# Fitting a minibinder to a mixed surface on a Treponema protein

The site on the UPF0102 protein KIG77_00610 from Treponema posed a familiar chemical problem. Its helices, strands and loops mix hydrocarbon side chains with polar groups, so a binder must cover the former while compensating for the water it strips from the latter.

Target sequence: MTTRTSQSLKKSNSELSTREKGNLGEDRAVNFLLSQKYEILDRNYRIRTGEIDIVALKDDTVVFVEVKSLPHGNLEILSHELNSTKQKKIIKTSKSYLQNHRQYSNRFIRYDVLAIDVPGLDPVHHIVNAFSE

Starting minibinder, 94 residues: MSAEELQARAFGKSAESIRAVYRRFIAENPIGPEERAEIDTMYSLLLSIAEARRAGDAGSANFYVQLFRRGFELAEKSPELAELLARFLEEVAQ

Co-folded model of the target and the binder:
Amino acid sequence: MTTRTSQSLKKSNSELSTREKGNLGEDRAVNFLLSQKYEILDRNYRIRTGEIDIVALKDDTVVFVEVKSLPHGNLEILSHELNSTKQKKIIKTSKSYLQNHRQYSNRFIRYDVLAIDVPGLDPVHHIVNAFSE
Amino acid sequence: MSAEELQARAFGKSAESIRAVYRRFIAENPIGPEERAEIDTMYSLLLSIAEARRAGDAGSANFYVQLFRRGFELAEKSPELAELLARFLEEVAQ
């Protein structure tokens, strides 16, 4: 966060829109993954029925990452934000991604969550293998 | 019994059993508002685990278990909260 920002502006957090705050959370998630030696394959991959925030790669594993920024939430709210229905949509969307990127057909698959600014958790909290089929 | 074994037993309990224990535990223990909020969060996670397991939704149950374990780790920073949660969990696991 010490690098120059867009517009050469250092907006205070209080001046950011909800969309801009969400984008900053996703940017922090990407920076975290890069710092942990992940390669970023795609962002905001979308089909008509679902989307995946980040598609990443580390070693032999393609990782589908959901980013949740909940500065006024907790573990209970996080659990509801990523319920069974949302998990199924992410899994369905990931299968579409893999069908369109056959170079990853022999890779392991993992679904992770990055929780951003959730009170009680680390500022960027990585839940590895958060859910599965 | 280790904390991990205790949690595993609690994760196998029904929502009705968990609710009954919780109501009794809150009534019998004087708990400050900050500690109460943490107990309530962990209680809600236990209910979510039980409901996901009853529905056969292992993926969701695994996610909620990981959140529960993280909440328990964070409670270790406060000996009073950790002791309170351990006592609650022991009653659930019986």

Nothing was measured at the bench: all structures and effects on binding were computed. Each mutant was built on and compared with the baseline, the best binder up to that point.

## 1. Leu74 to Gly

Leu74, on binder helix 4, rested against target Gly120. With glycine there, the mutant ranked far lower. It could not be placed reliably; glycine probably cost both packing and helix stability.

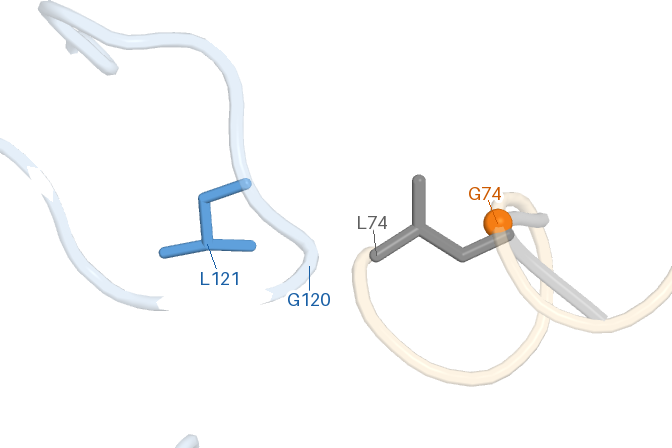
Leu74 (gray) to Gly (orange), overlaid on the baseline pose, with target Gly120 and Leu121 in blue. Here and below, any dashes link polar atoms that lie close in one sampled model; the text follows the consensus of the predictions, so the two can differ.

## 2. Leu74 to Pro

Proline next replaced the same leucine beside target Gly120. Predicted binding was much worse, with no dependable pose. Lacking a backbone NH, proline may have disrupted this part of helix 4.

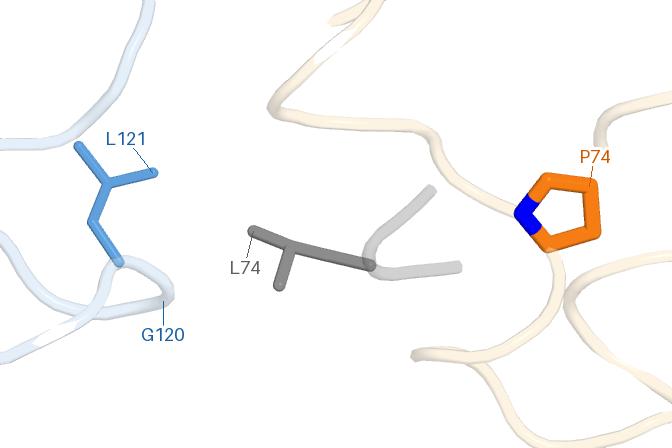
Leu74 to Pro, overlaid on the baseline pose near target Gly120 and Leu121.

## 3. Leu45 to Asp, Arg70 to Lys

Leu45, on binder helix 3, touched target Leu75, while Arg70 on helix 4 lay against target Leu121 and His125 and formed a salt bridge with Asp122. The double mutant ranked lower, and its placement was uncertain. A carboxylate beside leucine seemed unfavorable, but either change could have been responsible.

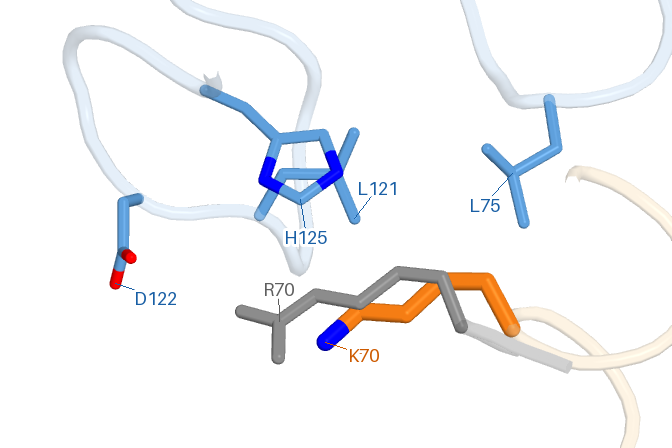
Arg70 to Lys, with target Leu75, Leu121, Asp122 and His125.

## 4. Ser60 to Gln

Ser60, early in binder helix 4, only grazed target Asn83, Ser84 and Gln87. Glutamine was predicted to impair binding. No reliable pose emerged, so crowding by the longer side chain remained a guess.

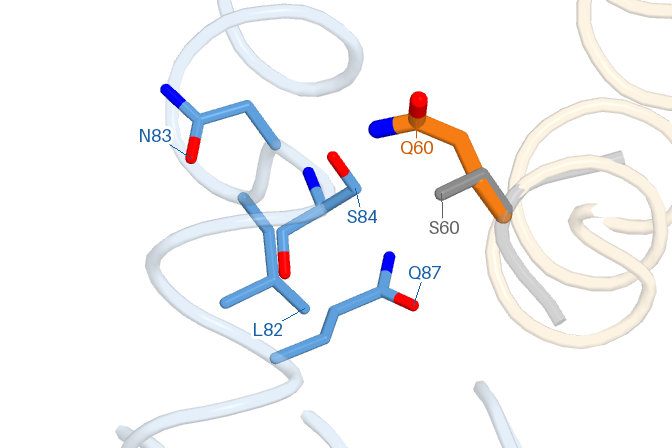
Ser60 to Gln, near target Asn83, Ser84 and Gln87.

## 5. Ser44 to Ala, Phe63 to Arg

Ser44 on binder helix 3 hydrogen-bonded to target Glu76, and Phe63 on helix 4 sat against target Ser79, Leu82 and Ala130. This pair ranked far lower and gave no convincing complex. Putting charge on a largely nonpolar patch was a plausible cause, though the changes were not separated.

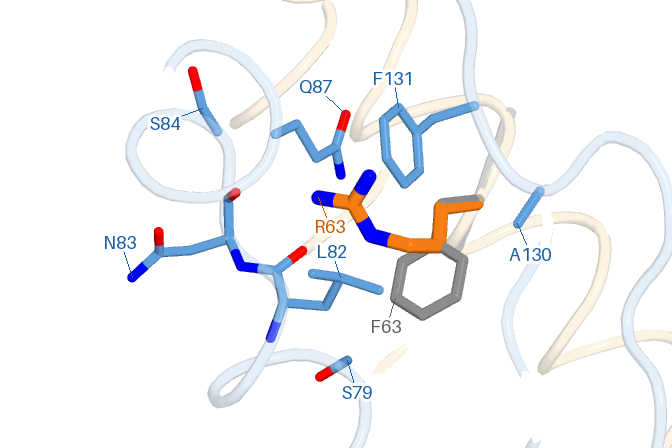
Phe63 to Arg, overlaid on the baseline pose near target Ser79, Leu82 and Ala130.

## 6. Leu67 to His, Leu74 to Pro

Along binder helix 4, Leu67 covered target Leu78 and Ser79, and Leu74 met target Gly120. The mutant was predicted to bind much worse, with its pose unresolved. Proline alone had already caused a large drop, so histidine's effect could not be read.

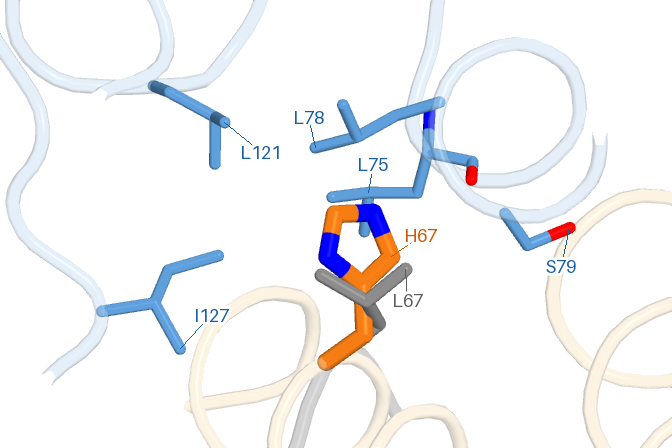
Leu67 to His, overlaid on the baseline pose near target Leu75, Leu78 and Ser79.

## 7. Leu74 to Lys

Lysine took the place of the leucine against target Gly120. It ranked far lower, without a trustworthy pose. Because lysine suits helices, this suggested that the position needed nonpolar packing as well as an intact backbone.

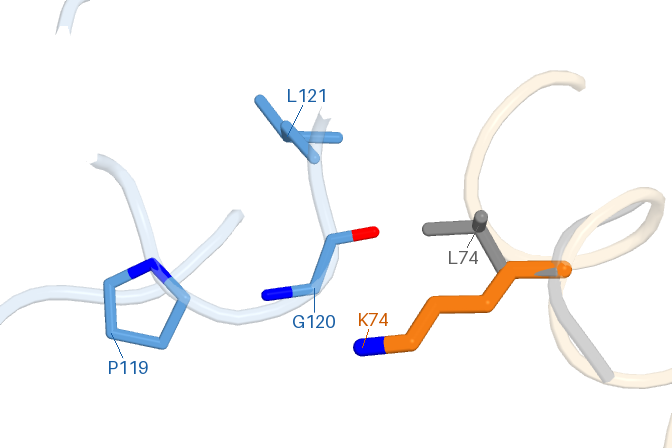
Leu74 to Lys, overlaid on the baseline pose near target Pro119, Gly120 and Leu121.

## 8. Arg70 to Glu, Leu74 to Ile

Binder Arg70 had paired with target Asp122, and Leu74 had touched target Gly120. The ranking was essentially unchanged, and the starting design remained the baseline. Glu70 contacted target Leu75 and hydrogen-bonded to His125, while Ile74 still met target Gly120. The salt bridge therefore looked replaceable, although the two changes might have offset each other.

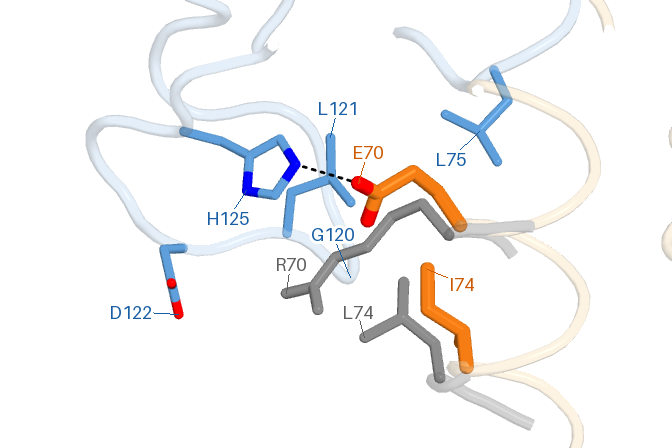
Arg70 to Glu and Leu74 to Ile, with target Leu75, Gly120, Asp122 and His125.

## 9. Asn62 to Asp

Asn62 on binder helix 4 brushed the target loop at Asn129, Ala130 and Phe131. Aspartate was predicted to bind worse. Its shape is nearly identical, implicating the charge, but there was no firm pose to explain the result.

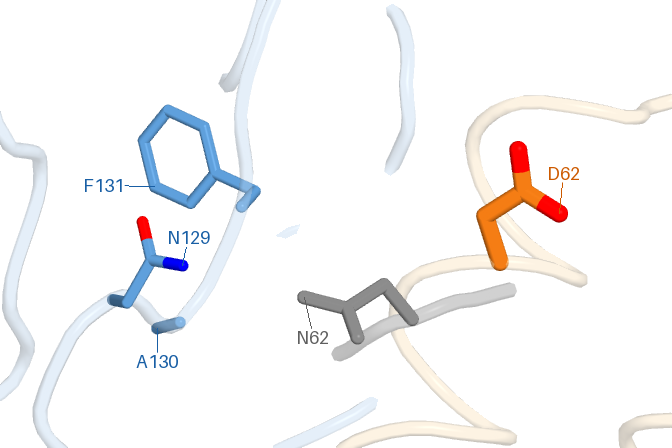
Asn62 to Asp, beside target Asn129, Ala130 and Phe131.

## 10. Asp57 to Ser

Asp57, in a binder loop, hydrogen-bonded to target Ser84. The serine mutant ranked higher and became the baseline. Ser57 gave up that bond and only skimmed target Lys88, so the contacts did not account for the gain.

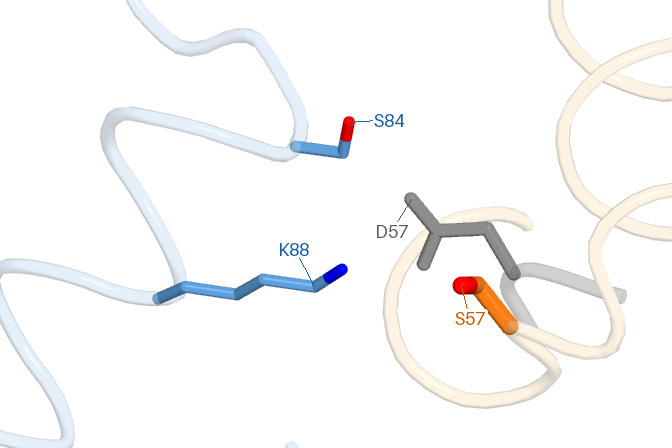
Asp57 to Ser, with target Ser84 and Lys88.

## 11. Arg70 to Ile

In this baseline, binder Arg70 leaned on target Leu121 and His125. Isoleucine was predicted to improve binding greatly and was carried forward. It packed against target Leu75, probably suiting that hydrocarbon surface better than a flexible, charged chain. Elsewhere, binder Tyr64 and Gln66 gained hydrogen bonds to the target backbone at Ser84 and Ala130, respectively, while binder Phe63 left target Ser79.

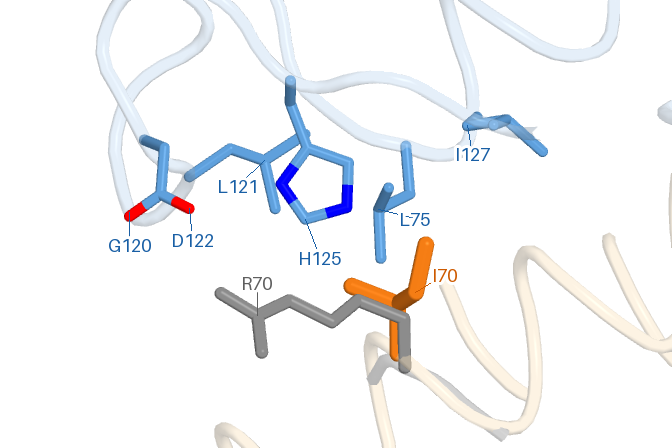
Arg70 to Ile, among target Leu75, Leu121, His125 and Ile127.

## 12. Leu45 to His, Tyr64 to His

Binder Leu45 now lightly touched target Leu75 and Ser79; Tyr64, on helix 4, lay on target Ser79 and bonded to the Ser84 backbone. Together the histidines ranked far lower. His45 met target Leu75, but His64 lost the bond and scarcely reached target Ser79. Packing on target Glu76 and Leu78 also slipped, suggesting a wider disturbance despite some new contacts.

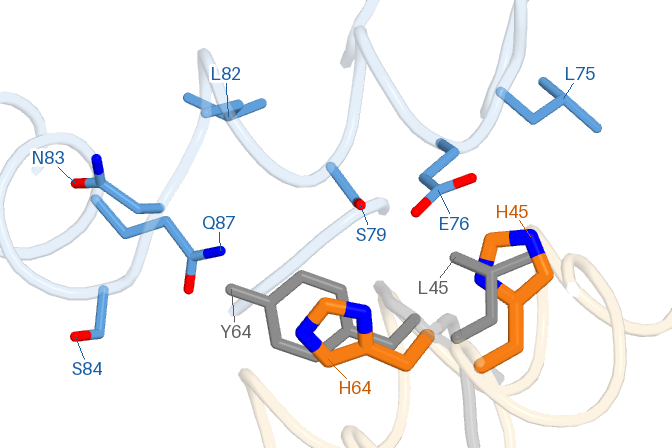
Leu45 to His and Tyr64 to His, with target Leu75, Glu76, Ser79 and Ser84.

## 13. Leu45 to Ala, Gln66 to Ile

Binder Leu45 grazed target Leu75 and Ser79, while Gln66 on helix 4 touched target Ile127 and hydrogen-bonded to the backbone of Asn129 and Ala130. Much worse binding was predicted. Ala45 made no lasting contact, and Ile66 packed against target Ile127 and Ala130 without those bonds. Unsatisfied backbone groups, the missing leucine or both could have caused the drop.

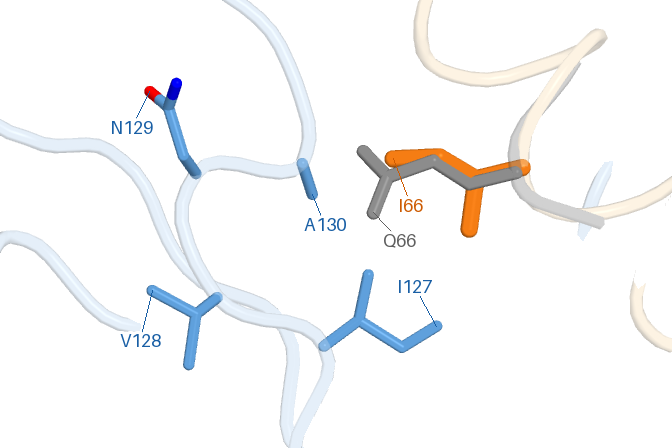
Gln66 to Ile, beside target Ile127, Asn129 and Ala130.

## 14. Ser44 to Ala, Ser57 to Asp

Binder Ser44 hydrogen-bonded to target Glu76, whereas binder Ser57 had no steady partner. This mutant ranked higher, and both changes entered the baseline. Ala44 still touched target Glu76, Asp57 regained its bond to target Ser84, and binder Leu74 reached target Leu121, although binder Ser60 and Tyr64 lost hydrogen bonds. Since removing Asp57 had helped earlier, alanine's preference for helices was a tempting explanation, but the background had changed and alanine was never tried alone.

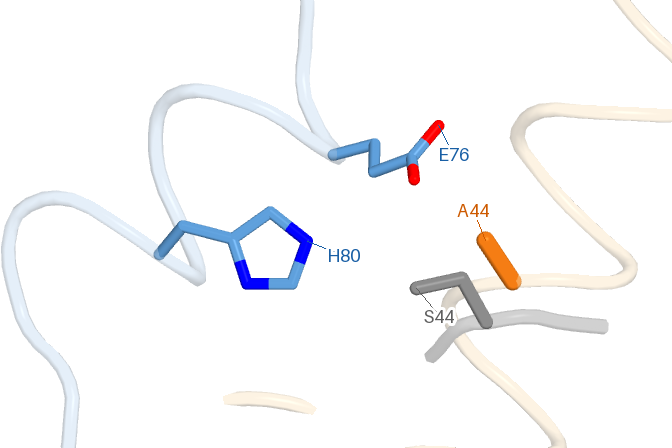
Ser44 to Ala, with target Glu76 and His80.

## 15. Ile70 to Gln

Binder Ile70 now contacted both Leu75 and Ile127 of the target. Glutamine ranked far lower. It hydrogen-bonded to target His125 instead, apparently a poor exchange for nonpolar packing.

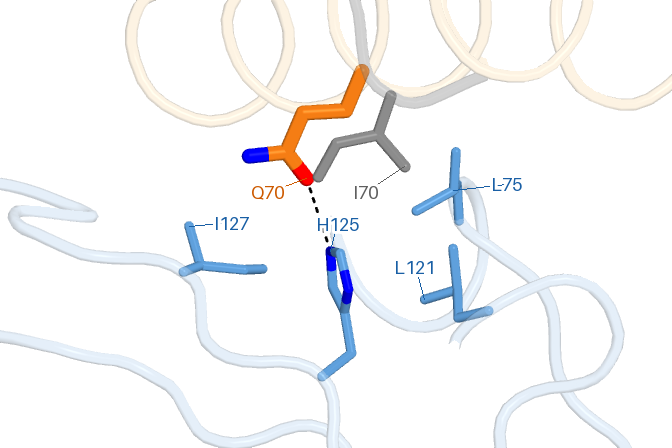
Ile70 to Gln, among target Leu75, His125 and Ile127.

## 16. Ile70 to Ser

Serine replaced the same isoleucine against target Leu75 and Ile127. The change was predicted to impair binding. Ser70 touched and hydrogen-bonded to target His125, again seemingly too little to repay the lost packing. New contacts elsewhere, with target Leu75, Ser84 and Gln87, may have softened the loss relative to glutamine.

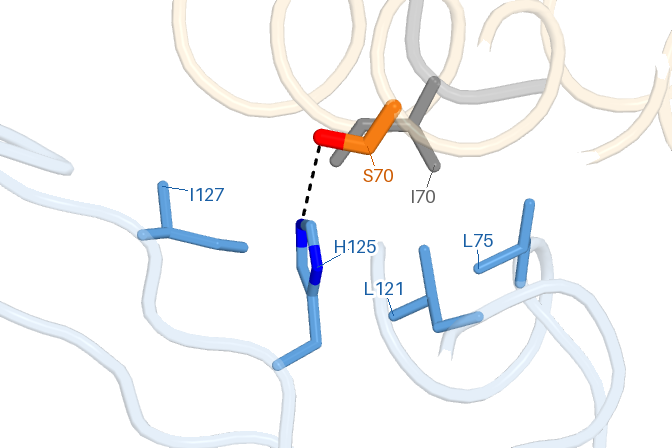
Ile70 to Ser, among target Leu75, His125 and Ile127.

## 17. Gly59 to Gln, Asn62 to Tyr, Tyr64 to Pro

On binder helix 4, Gly59 hardly reached target Gln87, Phe131 and Ser132, Asn62 brushed target Asn129 and Ala130, and Tyr64 rested on target Ser79. The triple mutant ranked higher and became the baseline.

Gln59 hydrogen-bonded to the target backbone at Ser132 and Glu133, and Tyr62 packed against target Ala130 and Phe131. Pro64 only grazed target Ser79, while binder Thr41 and Leu45 added contacts across target Asn74 to Glu76. Better coverage of the target's terminal loop may have outweighed any cost of proline, but no single change could be credited.

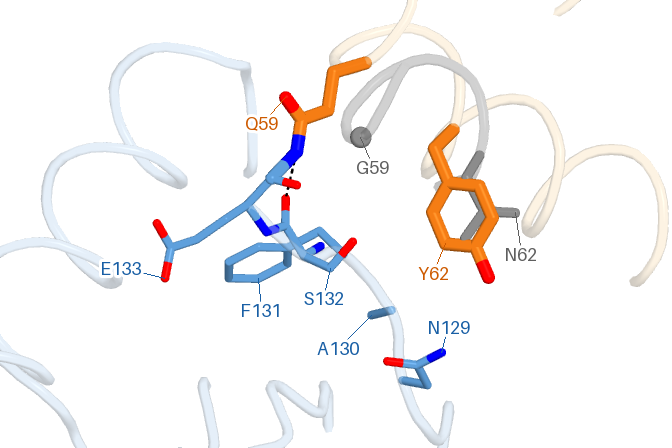
Gly59 to Gln and Asn62 to Tyr, along target Asn129 to Glu133.

## What the predictions favored

That triple mutant was the best design overall, ranking far higher than the start with a confidently modelled interface. It carried Ala44, Gln59, Tyr62, Pro64 and Ile70, with Asp57 restored.

Final sequence: MSAEELQARAFGKSAESIRAVYRRFIAENPIGPEERAEIDTMYALLLSIAEARRAGDAQSAYFPVQLFRIGFELAEKSPELAELLARFLEEVAQ

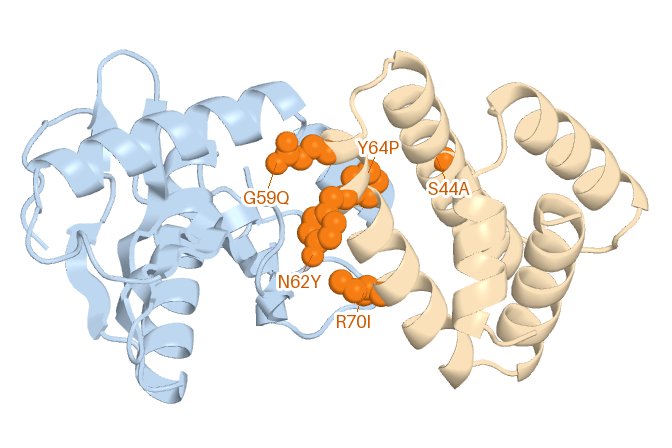
The final complex, with the target pale blue, the binder pale orange and side chains that differ from the start as orange spheres.

The predictions favored a hydrophobic stripe along binder helix 4: Phe63 against target Leu78, Leu82, Val113 and Ala130; Leu67 against target Leu75 and Leu78; Ile70 against target Leu75 and Ile127; and Leu74 against target Leu121. The case for aliphatic side chains was clearest at positions 70 and 74, where single changes were tried.

Around that stripe, the favored binder offered Gln59 and Gln66 to the backbone of the target's terminal loop, laid aromatic Tyr62 on target Phe131, and covered target Asn74 to Glu76 with its own Thr41, Ala44 and Leu45. These preferences were less certain, resting on modelled contacts and combined changes.

The changes to avoid in the binder were Gly, Pro or Lys at 74, Gln or Ser in place of Ile70, Gln at 60 and Asp at 62. Charge at 45 or 63 and loss of Gln66 were also suspect, though tried only alongside other changes.